# Antibody variants against a carrier domain-containing protein

The site on this carrier domain-containing protein from the Terrabacteria group poses a mixed chemical problem: its helices and loops expose aliphatic and methionine side chains beside polar and charged groups. A binder must cover the former without leaving the latter short of hydrogen-bond partners. All structures and outcomes here are computational predictions, with no experimental confirmation.

Target sequence: MQRKQEIQEIVKNYIGTRISLDDLDEEINIFEEGLVNSLFAIELMTFLEKAFAIKVGMDDLDMSYYRSIHAIADFVMRKEAEGVV

Starting antibody Fv: VH: EVQLVESGGGLVQPGGSLRLSCAASGFTLNDSIMNWVRQAPGKGLEWVGEIFGLFQSATTHYAESVKGRFTISRDDSKNSLYLQMNSLKTEDTAVYYCARPGEFDFETLTINNEDFPWGQGTTVTVSS VL: DIVMTQTPLSLSVTPGQPASISCKSSQSLVSDFGDTYLNWVLQKPGQSPQRLIYEVSNRDSGVPDRFSGSGSGTDFTLKISRVEAEDVGVYYCMQLFSFMTFGQGTKLEIK

The predicted pose of the binder on its target:
Amino acid sequence: MQRKQEIQEIVKNYIGTRISLDDLDEEINIFEEGLVNSLFAIELMTFLEKAFAIKVGMDDLDMSYYRSIHAIADFVMRKEAEGVV
Amino acid sequence: EVQLVESGGGLVQPGGSLRLSCAASGFTLNDSIMNWVRQAPGKGLEWVGEIFGLFQSATTHYAESVKGRFTISRDDSKNSLYLQMNSLKTEDTAVYYCARPGEFDFETLTINNEDFPWGQGTTVTVSS
Amino acid sequence: DIVMTQTPLSLSVTPGQPASISCKSSQSLVSDFGDTYLNWVLQKPGQSPQRLIYEVSNRDSGVPDRFSGSGSGTDFTLKISRVEAEDVGVYYCMQLFSFMTFGQGTKLEIK
């Protein structure tokens, strides 16, 4: 619970570098709503690797993992539990 | 050699539809950021939309002027990009280019942008 | 949307003389990682566009070193140190920070 909230806060602040946080719901699909582009998807993966010391592998190349703050937090928690480096 | 070849342009009446194709060779589309860009006669370049796919899903985005009327898709088995244009207007008259601003390099999680290939374009004329 | 504004829109240059084109973006093109997503594109008469410069100042392969790009944040410049006849065409600045938008274009002619 608290870890997921910590991850969501970090991710929300990062996404806030590209879009306004005022209306950013944790469930909004940021790609389908056109809030961010394909370049941001790549930068997000790089950010997550560095911020959470996780590794994004080929099996993680599924946009559903990155579609929202909530989905990203679930993804990060899963990768942290795997301990993949 | 990397090549992009557009086809499917032609003359169509307002309200009609056309499907443009972009055949890619020398690279695979599913690792690439692919774009459609158009140029009306005597005018500058205008972005139409993008498609970027990771394995099982692709994300598309469109310029406001075409949203809801145009659809970008791709067929990985044919290594081809498509632009379905519906409800065409006279202001859609243009040369349409497909272009690749970058490729995803999964090993480094970076965009490889050492080149930026463009096709030769296909002409769409929307006129009564 | 990010608006790209070029000046001048038309430029007539004596061969061998320098040329300079300005581009301003409505917002910063700098990512959190320090990359700046500003490109310059040339469309020669009757041809498809081709990129000249990426990430502000990097020349594409085959682009002569008389072409240089500079700038930061929102203000960018393309310079041609000595214009040649083959340089005629329309020059666009283009951003890739948020989707893709182009400046209006600068038509370069030889006088």

Numbering is sequential along each chain and follows no antibody scheme. Each mutant is made from, and compared with, the best design so far, termed the incumbent.

## 1. Heavy-chain 111

With tyrosine in place of heavy-chain Ile111, the antibody is predicted to bind much as before. Both CDR-H3 side chains rest against target Leu39 and Ile42, so the ring apparently adds little. Isoleucine stays.

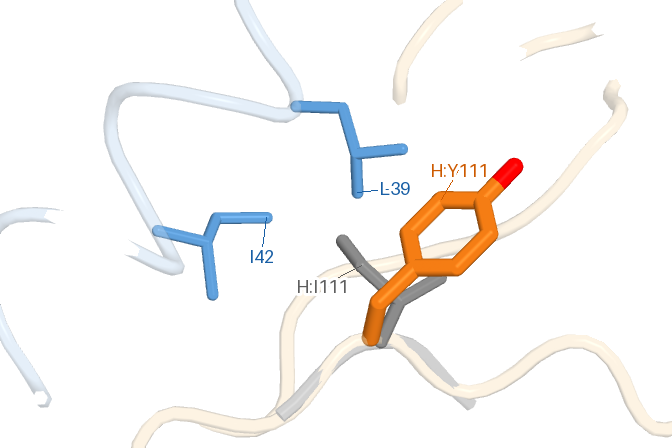
Tyrosine (orange) in place of heavy-chain Ile111 (gray), with target Leu39 and Ile42 (blue). Here and below, any dashes link polar atoms that lie close in one sampled model; the text counts only contacts that most of the models share.

## 2. Light-chain 98

The binder receives alanine in place of light-chain Ser98. Its modelled grip is essentially unchanged. Either CDR-L3 residue only grazes target Asn37, suggesting that the hydroxyl matters little. Serine stays.

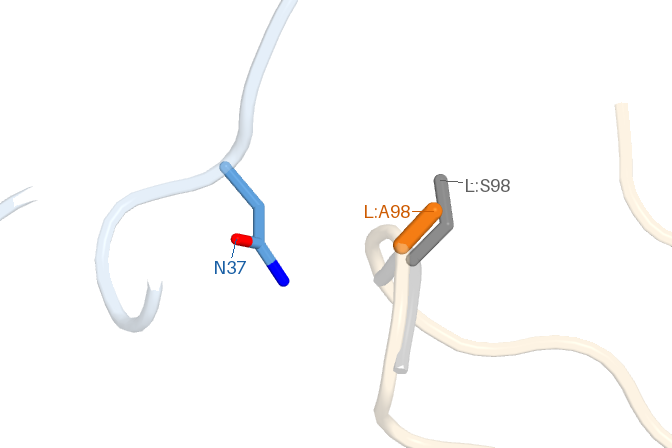
Alanine in place of light-chain Ser98, with target Asn37.

## 3. Light-chain 33

Predicted binding with serine in place of light-chain Phe33 is on par with that of the incumbent, which stands. CDR-L1 gives up packing against target Glu43 and Thr46, while the hydrogen bond from light-chain Asp32 moves from target Thr17 to Tyr14. The contacts leave unclear why losing the ring costs so little.

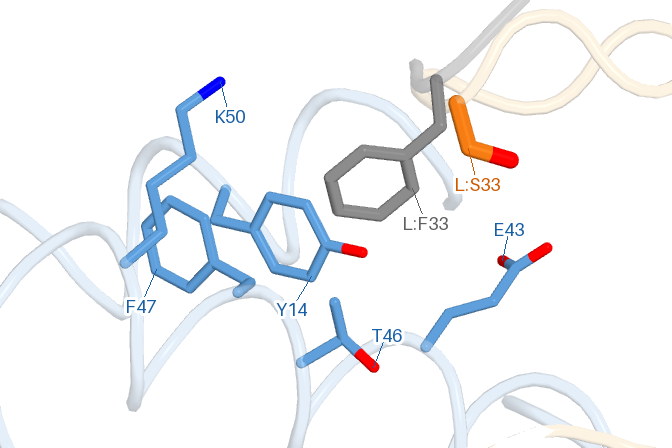
Serine in place of light-chain Phe33, with target Tyr14, Glu43 and Thr46.

## 4. Heavy-chain 52

With arginine in place of heavy-chain Phe52, estimated affinity falls below the incumbent's. The CDR-H2 ring lies against target Ser38 and Ile42, whereas arginine cannot be placed reliably. A flexible cation probably suits this partly nonpolar surface poorly, and phenylalanine remains.

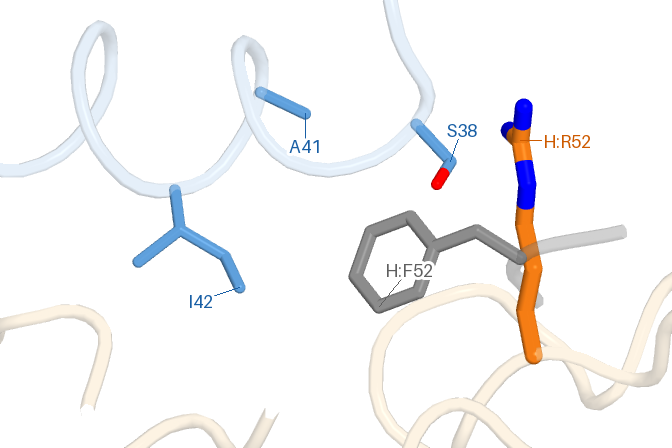
Arginine in place of heavy-chain Phe52, with target Ser38, Ala41 and Ile42.

## 5. Light-chain 99

Once serine stands in place of light-chain Phe99, the antibody is predicted to bind more tightly and becomes the incumbent. Packing against target Gly34, Val36 and Asn37 dwindles to a marginal touch on Asn37, which cannot itself explain the gain. Adjustments elsewhere may contribute: heavy-chain Phe52 shifts from target Ile42 to Asn37 and Ala41, and heavy-chain His61 trades a hydrogen bond to target Phe31 for contact with Gly34.

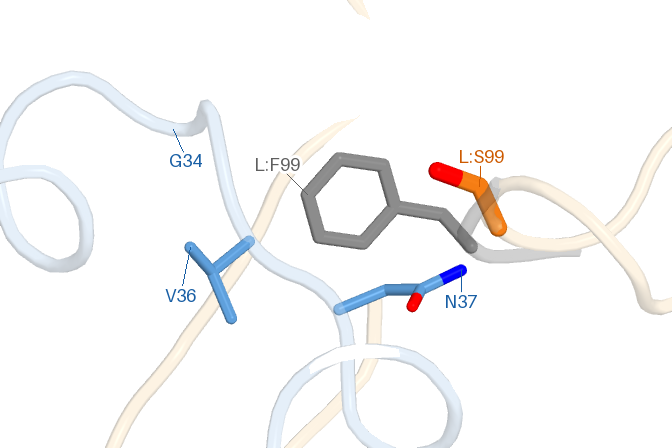
Serine in place of light-chain Phe99, with target Gly34, Val36 and Asn37.

## 6. Heavy-chain 57 and 109, light-chain 32

The binder receives glycine in place of heavy-chain Ser57, phenylalanine in place of heavy-chain Leu109 and tyrosine in place of light-chain Asp32. Its modelled grip tightens, and all three replacements carry forward.

Where leucine met target Ile42, Met45 and Glu49, phenylalanine spans target Met45, Val56, Gly57, Met58 and Leu61. Tyrosine keeps the aspartate's contact with target Tyr14 and adds Phe47. Glycine, like serine, only brushes target Met63. Broader hydrophobic coverage is a plausible cause, although no replacement is tested alone.

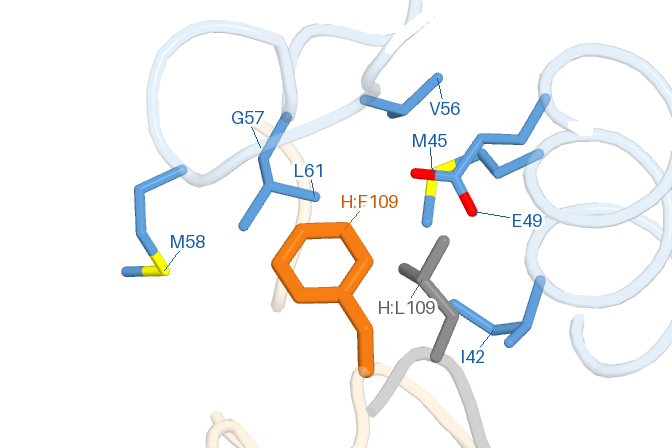
Phenylalanine in place of heavy-chain Leu109, with target Met45, Val56, Met58 and Leu61.

## 7. Heavy-chain 55, 104 and 109

With heavy-chain methionine in place of Phe55 and tryptophan in place of both Phe104 and Phe109, predicted binding is worse than that of the incumbent, which stands. Methionine retains target Met45 and Leu61 through Met63 but misses Ala41, Ile42 and Tyr66. Heavy-chain Trp109 keeps only target Gly57 and Met58, while position 104 still meets target Ile42. The combined loss of nonpolar packing is probably responsible.

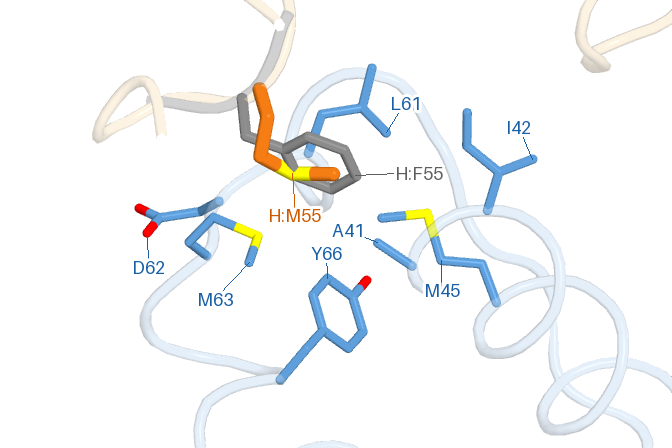
Methionine in place of heavy-chain Phe55, with target Ala41, Ile42, Met45, Leu61 and Tyr66.

## 8. Heavy-chain 57, light-chain 96

The mutant with arginine in place of heavy-chain Gly57 and serine in place of light-chain Leu96 has lower estimated affinity and is set aside. Arginine finds no stable partner where glycine brushed target Met63. Serine lacks the leucine's backbone hydrogen bond to target Asn37 and only skims Leu39. Either replacement could disturb its loop.

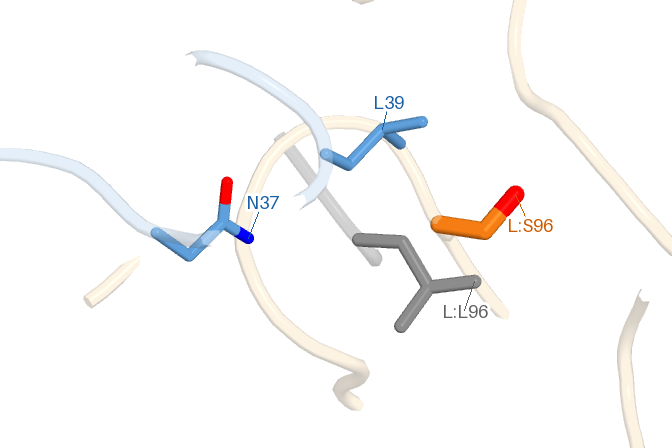
Serine in place of light-chain Leu96, with target Asn37 and Leu39.

## 9. Heavy-chain 57 and 109, light-chain 97

With proline in place of both heavy-chain Gly57 and light-chain Phe97, and tyrosine in place of heavy-chain Phe109, the antibody is expected to bind far more loosely. Tyrosine merely skirts the patch around target Met45 and Met58. Light-chain Pro97 exchanges packing and a backbone hydrogen bond with target Arg18 for a backbone bond to Asn37, and heavy-chain Pro57 makes no lasting contact. Backbone restriction and a hydroxyl facing nonpolar surface may both contribute. None is kept.

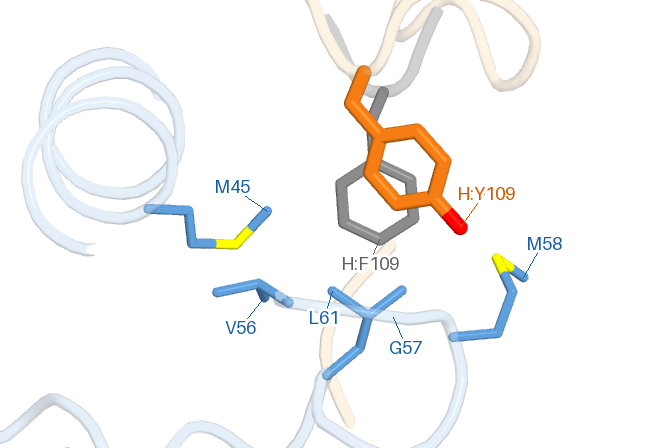
Tyrosine in place of heavy-chain Phe109, with target Met45, Val56, Met58 and Leu61.

## 10. Heavy-chain 56, light-chain 99

The binder receives threonine in place of heavy-chain Gln56 and glutamate in place of light-chain Ser99. Its computed grip tightens, making this the incumbent. Threonine preserves main-chain hydrogen bonds with target Leu61 and Met63 and packing against Asp62. Glutamate only grazes target Gly34 and Asn37, but neighbouring light-chain Ser98 gains a backbone hydrogen bond to that asparagine. This bond may account for the pair's advantage.

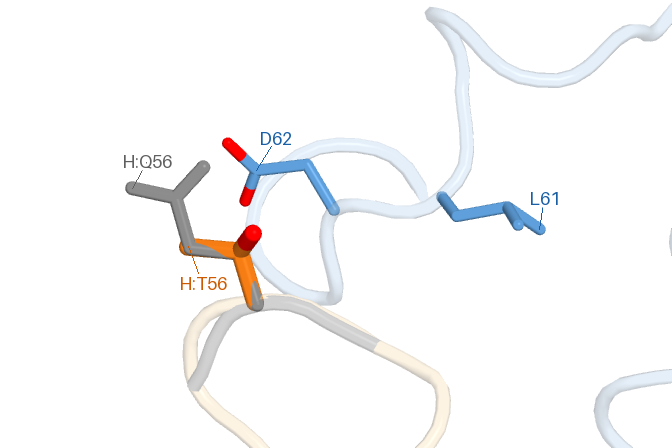
Threonine in place of heavy-chain Gln56, with target Leu61 and Asp62.

## 11. Heavy-chain 56, light-chain 32 and 97

Predicted binding with tyrosine in place of both heavy-chain Thr56 and light-chain Phe97, and leucine in place of light-chain Tyr32, is far worse than the incumbent's. The original residues engage, respectively, target Leu61 through Met63, Arg18, and the Tyr14 and Phe47 rings. None of the new residues is positioned with confidence, so the cause is unresolved. The incumbent stands.

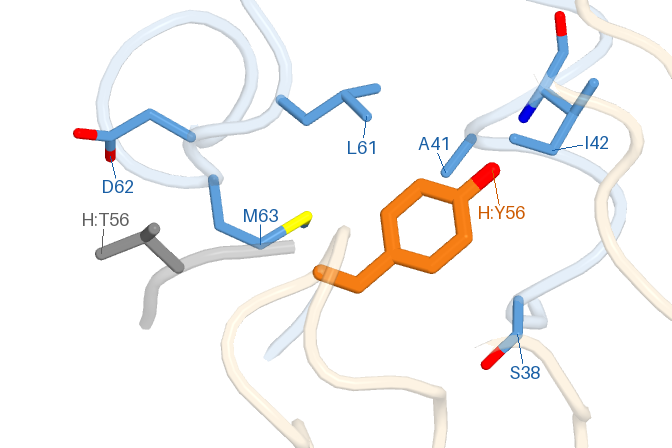
Tyrosine in place of heavy-chain Thr56, overlaid on the incumbent's pose, with target Leu61, Asp62 and Met63.

## 12. Heavy-chain 56 and 57

With heavy-chain arginine in place of Thr56 and tyrosine in place of Gly57, estimated affinity is lower, and neither is retained. Arginine forms a salt bridge with target Asp62 and keeps the main-chain bond to Leu61 but loses that to Met63. Tyrosine finds no steady partner. Backbone pairing may be worth more here than charge complementarity.

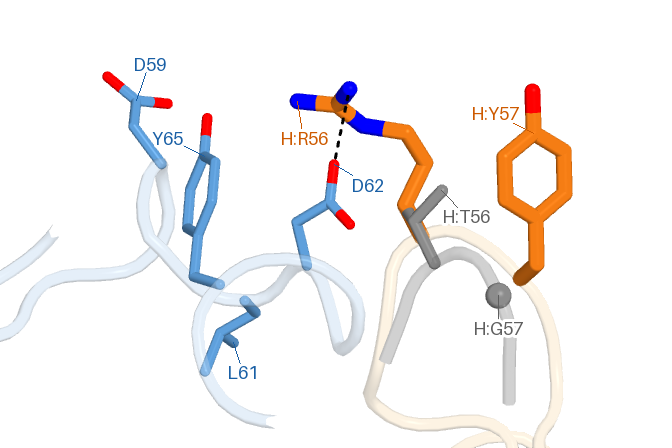
Heavy-chain arginine in place of Thr56 and tyrosine in place of Gly57, with target Asp59, Leu61, Asp62 and Tyr65.

## 13. Heavy-chain 50

Once alanine stands in place of heavy-chain Glu50, the antibody is predicted to bind far more loosely. Glutamate hydrogen-bonds to both the backbone and side chain of target Ser38. A methyl group can do neither, and the alanine's placement is uncertain. This single replacement points to a polar anchor, which is retained.

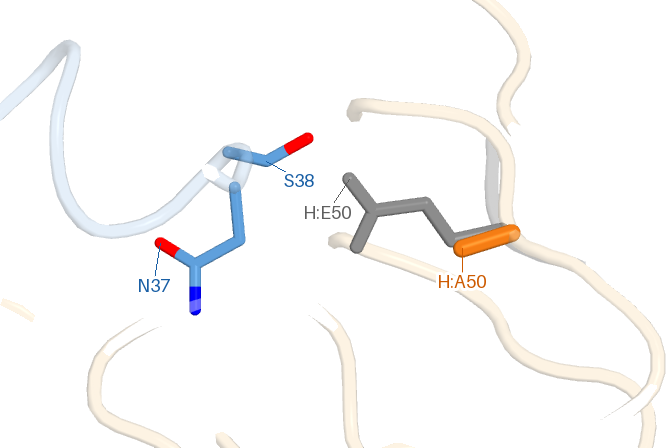
Alanine in place of heavy-chain Glu50, overlaid on the incumbent's pose, with target Asn37 and Ser38.

## 14. Heavy-chain 54

The binder receives isoleucine in place of heavy-chain Leu54. Its modelled grip is about the same, so leucine stays. Packing against target Leu61 gives way to glancing contact with Ile42 and Leu61, suggesting some tolerance for a differently branched hydrocarbon.

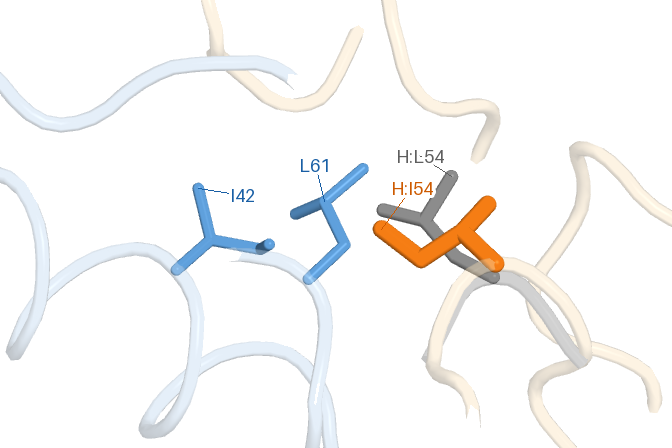
Isoleucine in place of heavy-chain Leu54, with target Ile42 and Leu61.

## 15. Light-chain 99

Predicted binding with phenylalanine in place of light-chain Glu99 is better than the incumbent's, and the replacement is adopted. The ring restores packing against target Gly34, Val36 and Asn37, a loop that glutamate scarcely reaches. Because serine outperforms phenylalanine in mutant 5, the preference here seems to depend on the rest of the interface, which has since changed.

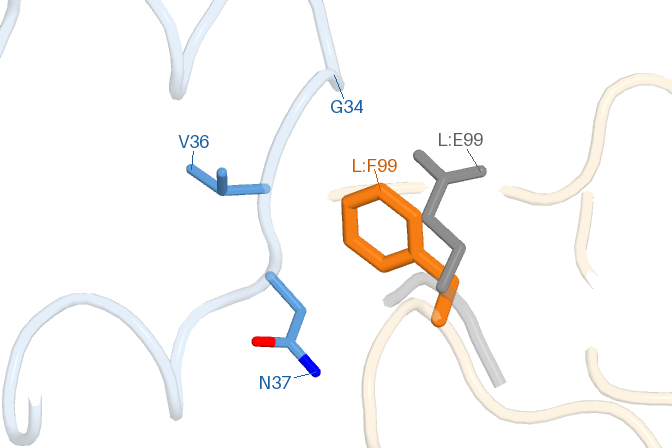
Phenylalanine in place of light-chain Glu99, with target Gly34, Val36 and Asn37.

## 16. Heavy-chain 50, light-chain 37

The mutant with tyrosine in place of heavy-chain Glu50 and histidine in place of light-chain Tyr37 has far lower estimated affinity and is dropped. Previously, the glutamate bonded to target Ser38 and the tyrosine lay against target Leu39; neither successor can be located reliably. Loss of the carboxylate could suffice, as in mutant 13, although histidine may contribute.

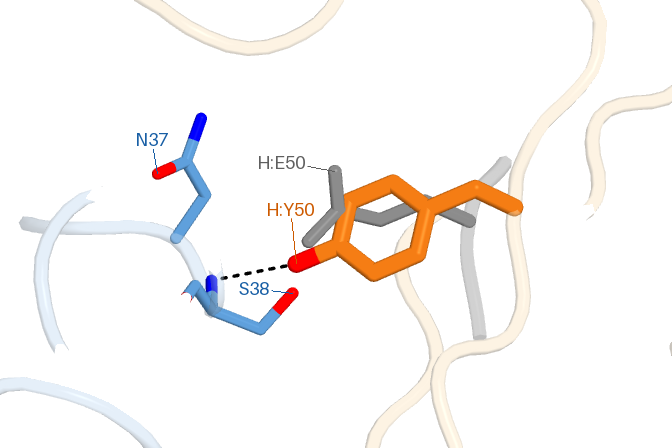
Tyrosine in place of heavy-chain Glu50, with target Asn37 and Ser38.

## 17. Heavy-chain 54

With threonine in place of heavy-chain Leu54, the antibody is expected to bind far more loosely, and leucine remains. The position loses target Leu61, and adjacent heavy-chain Phe55 loses target Ala41, Ile42 and Met45. Since isoleucine is also β-branched yet tolerated, threonine's smaller size or polarity is the likelier cause, perhaps by unseating the neighbouring ring.

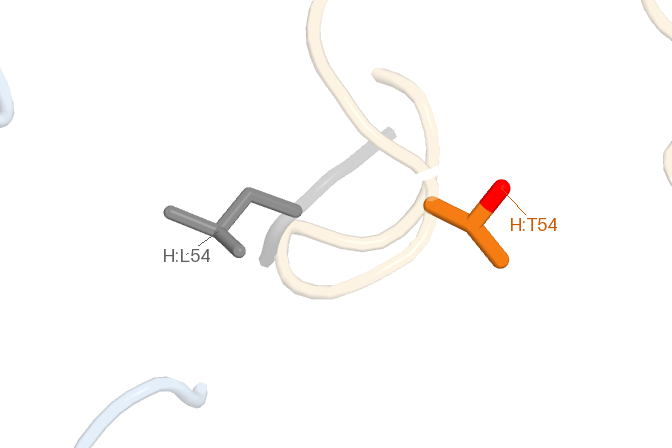
Threonine in place of heavy-chain Leu54, with the incumbent overlaid on the new pose and no target residue near enough to draw.

## What the target asks of a binder

Mutant 15 is the best design overall, with a confidently modelled interface and far better predicted binding than the start. It differs from the start by heavy-chain Thr56, Gly57 and Phe109 and light-chain Tyr32.

Final sequences: VH: EVQLVESGGGLVQPGGSLRLSCAASGFTLNDSIMNWVRQAPGKGLEWVGEIFGLFTGATTHYAESVKGRFTISRDDSKNSLYLQMNSLKTEDTAVYYCARPGEFDFETFTINNEDFPWGQGTTVTVSS VL: DIVMTQTPLSLSVTPGQPASISCKSSQSLVSYFGDTYLNWVLQKPGQSPQRLIYEVSNRDSGVPDRFSGSGSGTDFTLKISRVEAEDVGVYYCMQLFSFMTFGQGTKLEIK

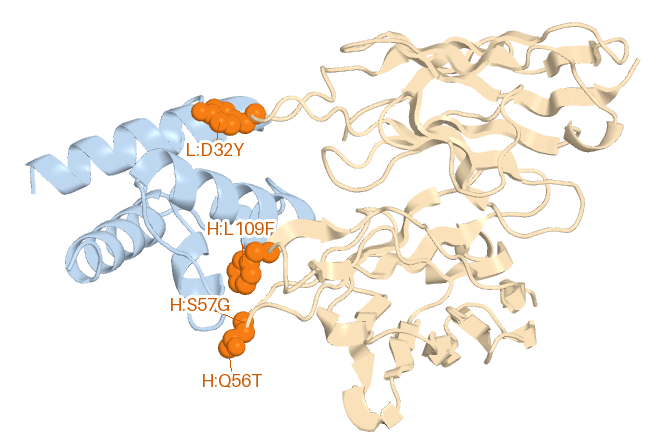
The final complex, with the target pale blue, the binder pale orange and side chains that differ from the start as orange spheres.

The predictions favor a glutamate at heavy-chain 50 that hydrogen-bonds to target Ser38, together with broad nonpolar coverage of target Ile42, Met45, Met58 and Leu61. Heavy-chain phenylalanines at 52, 55 and 109 supply much of that coverage, supported by leucine or isoleucine at 54. Compact residues at heavy-chain 56 and 57 accompany backbone pairing with target Leu61 and Met63.

The favored light chain places Tyr32 against target Tyr14 and Phe47, and the backbone of residues 96 to 98 against target Asn37 and Arg18. Light-chain Phe99 is preferred in the final context. Heavy-chain 111 and light-chain 33 and 98 tolerate the replacements tried in the starting design.

The predictions disfavor removing the heavy-chain 50 carboxylate, or placing arginine at heavy-chain 52 or threonine at 54. Larger rings at heavy-chain 109, bulky residues at heavy-chain 56 or 57, and new loop prolines also warrant caution, although these appear only in combined mutants.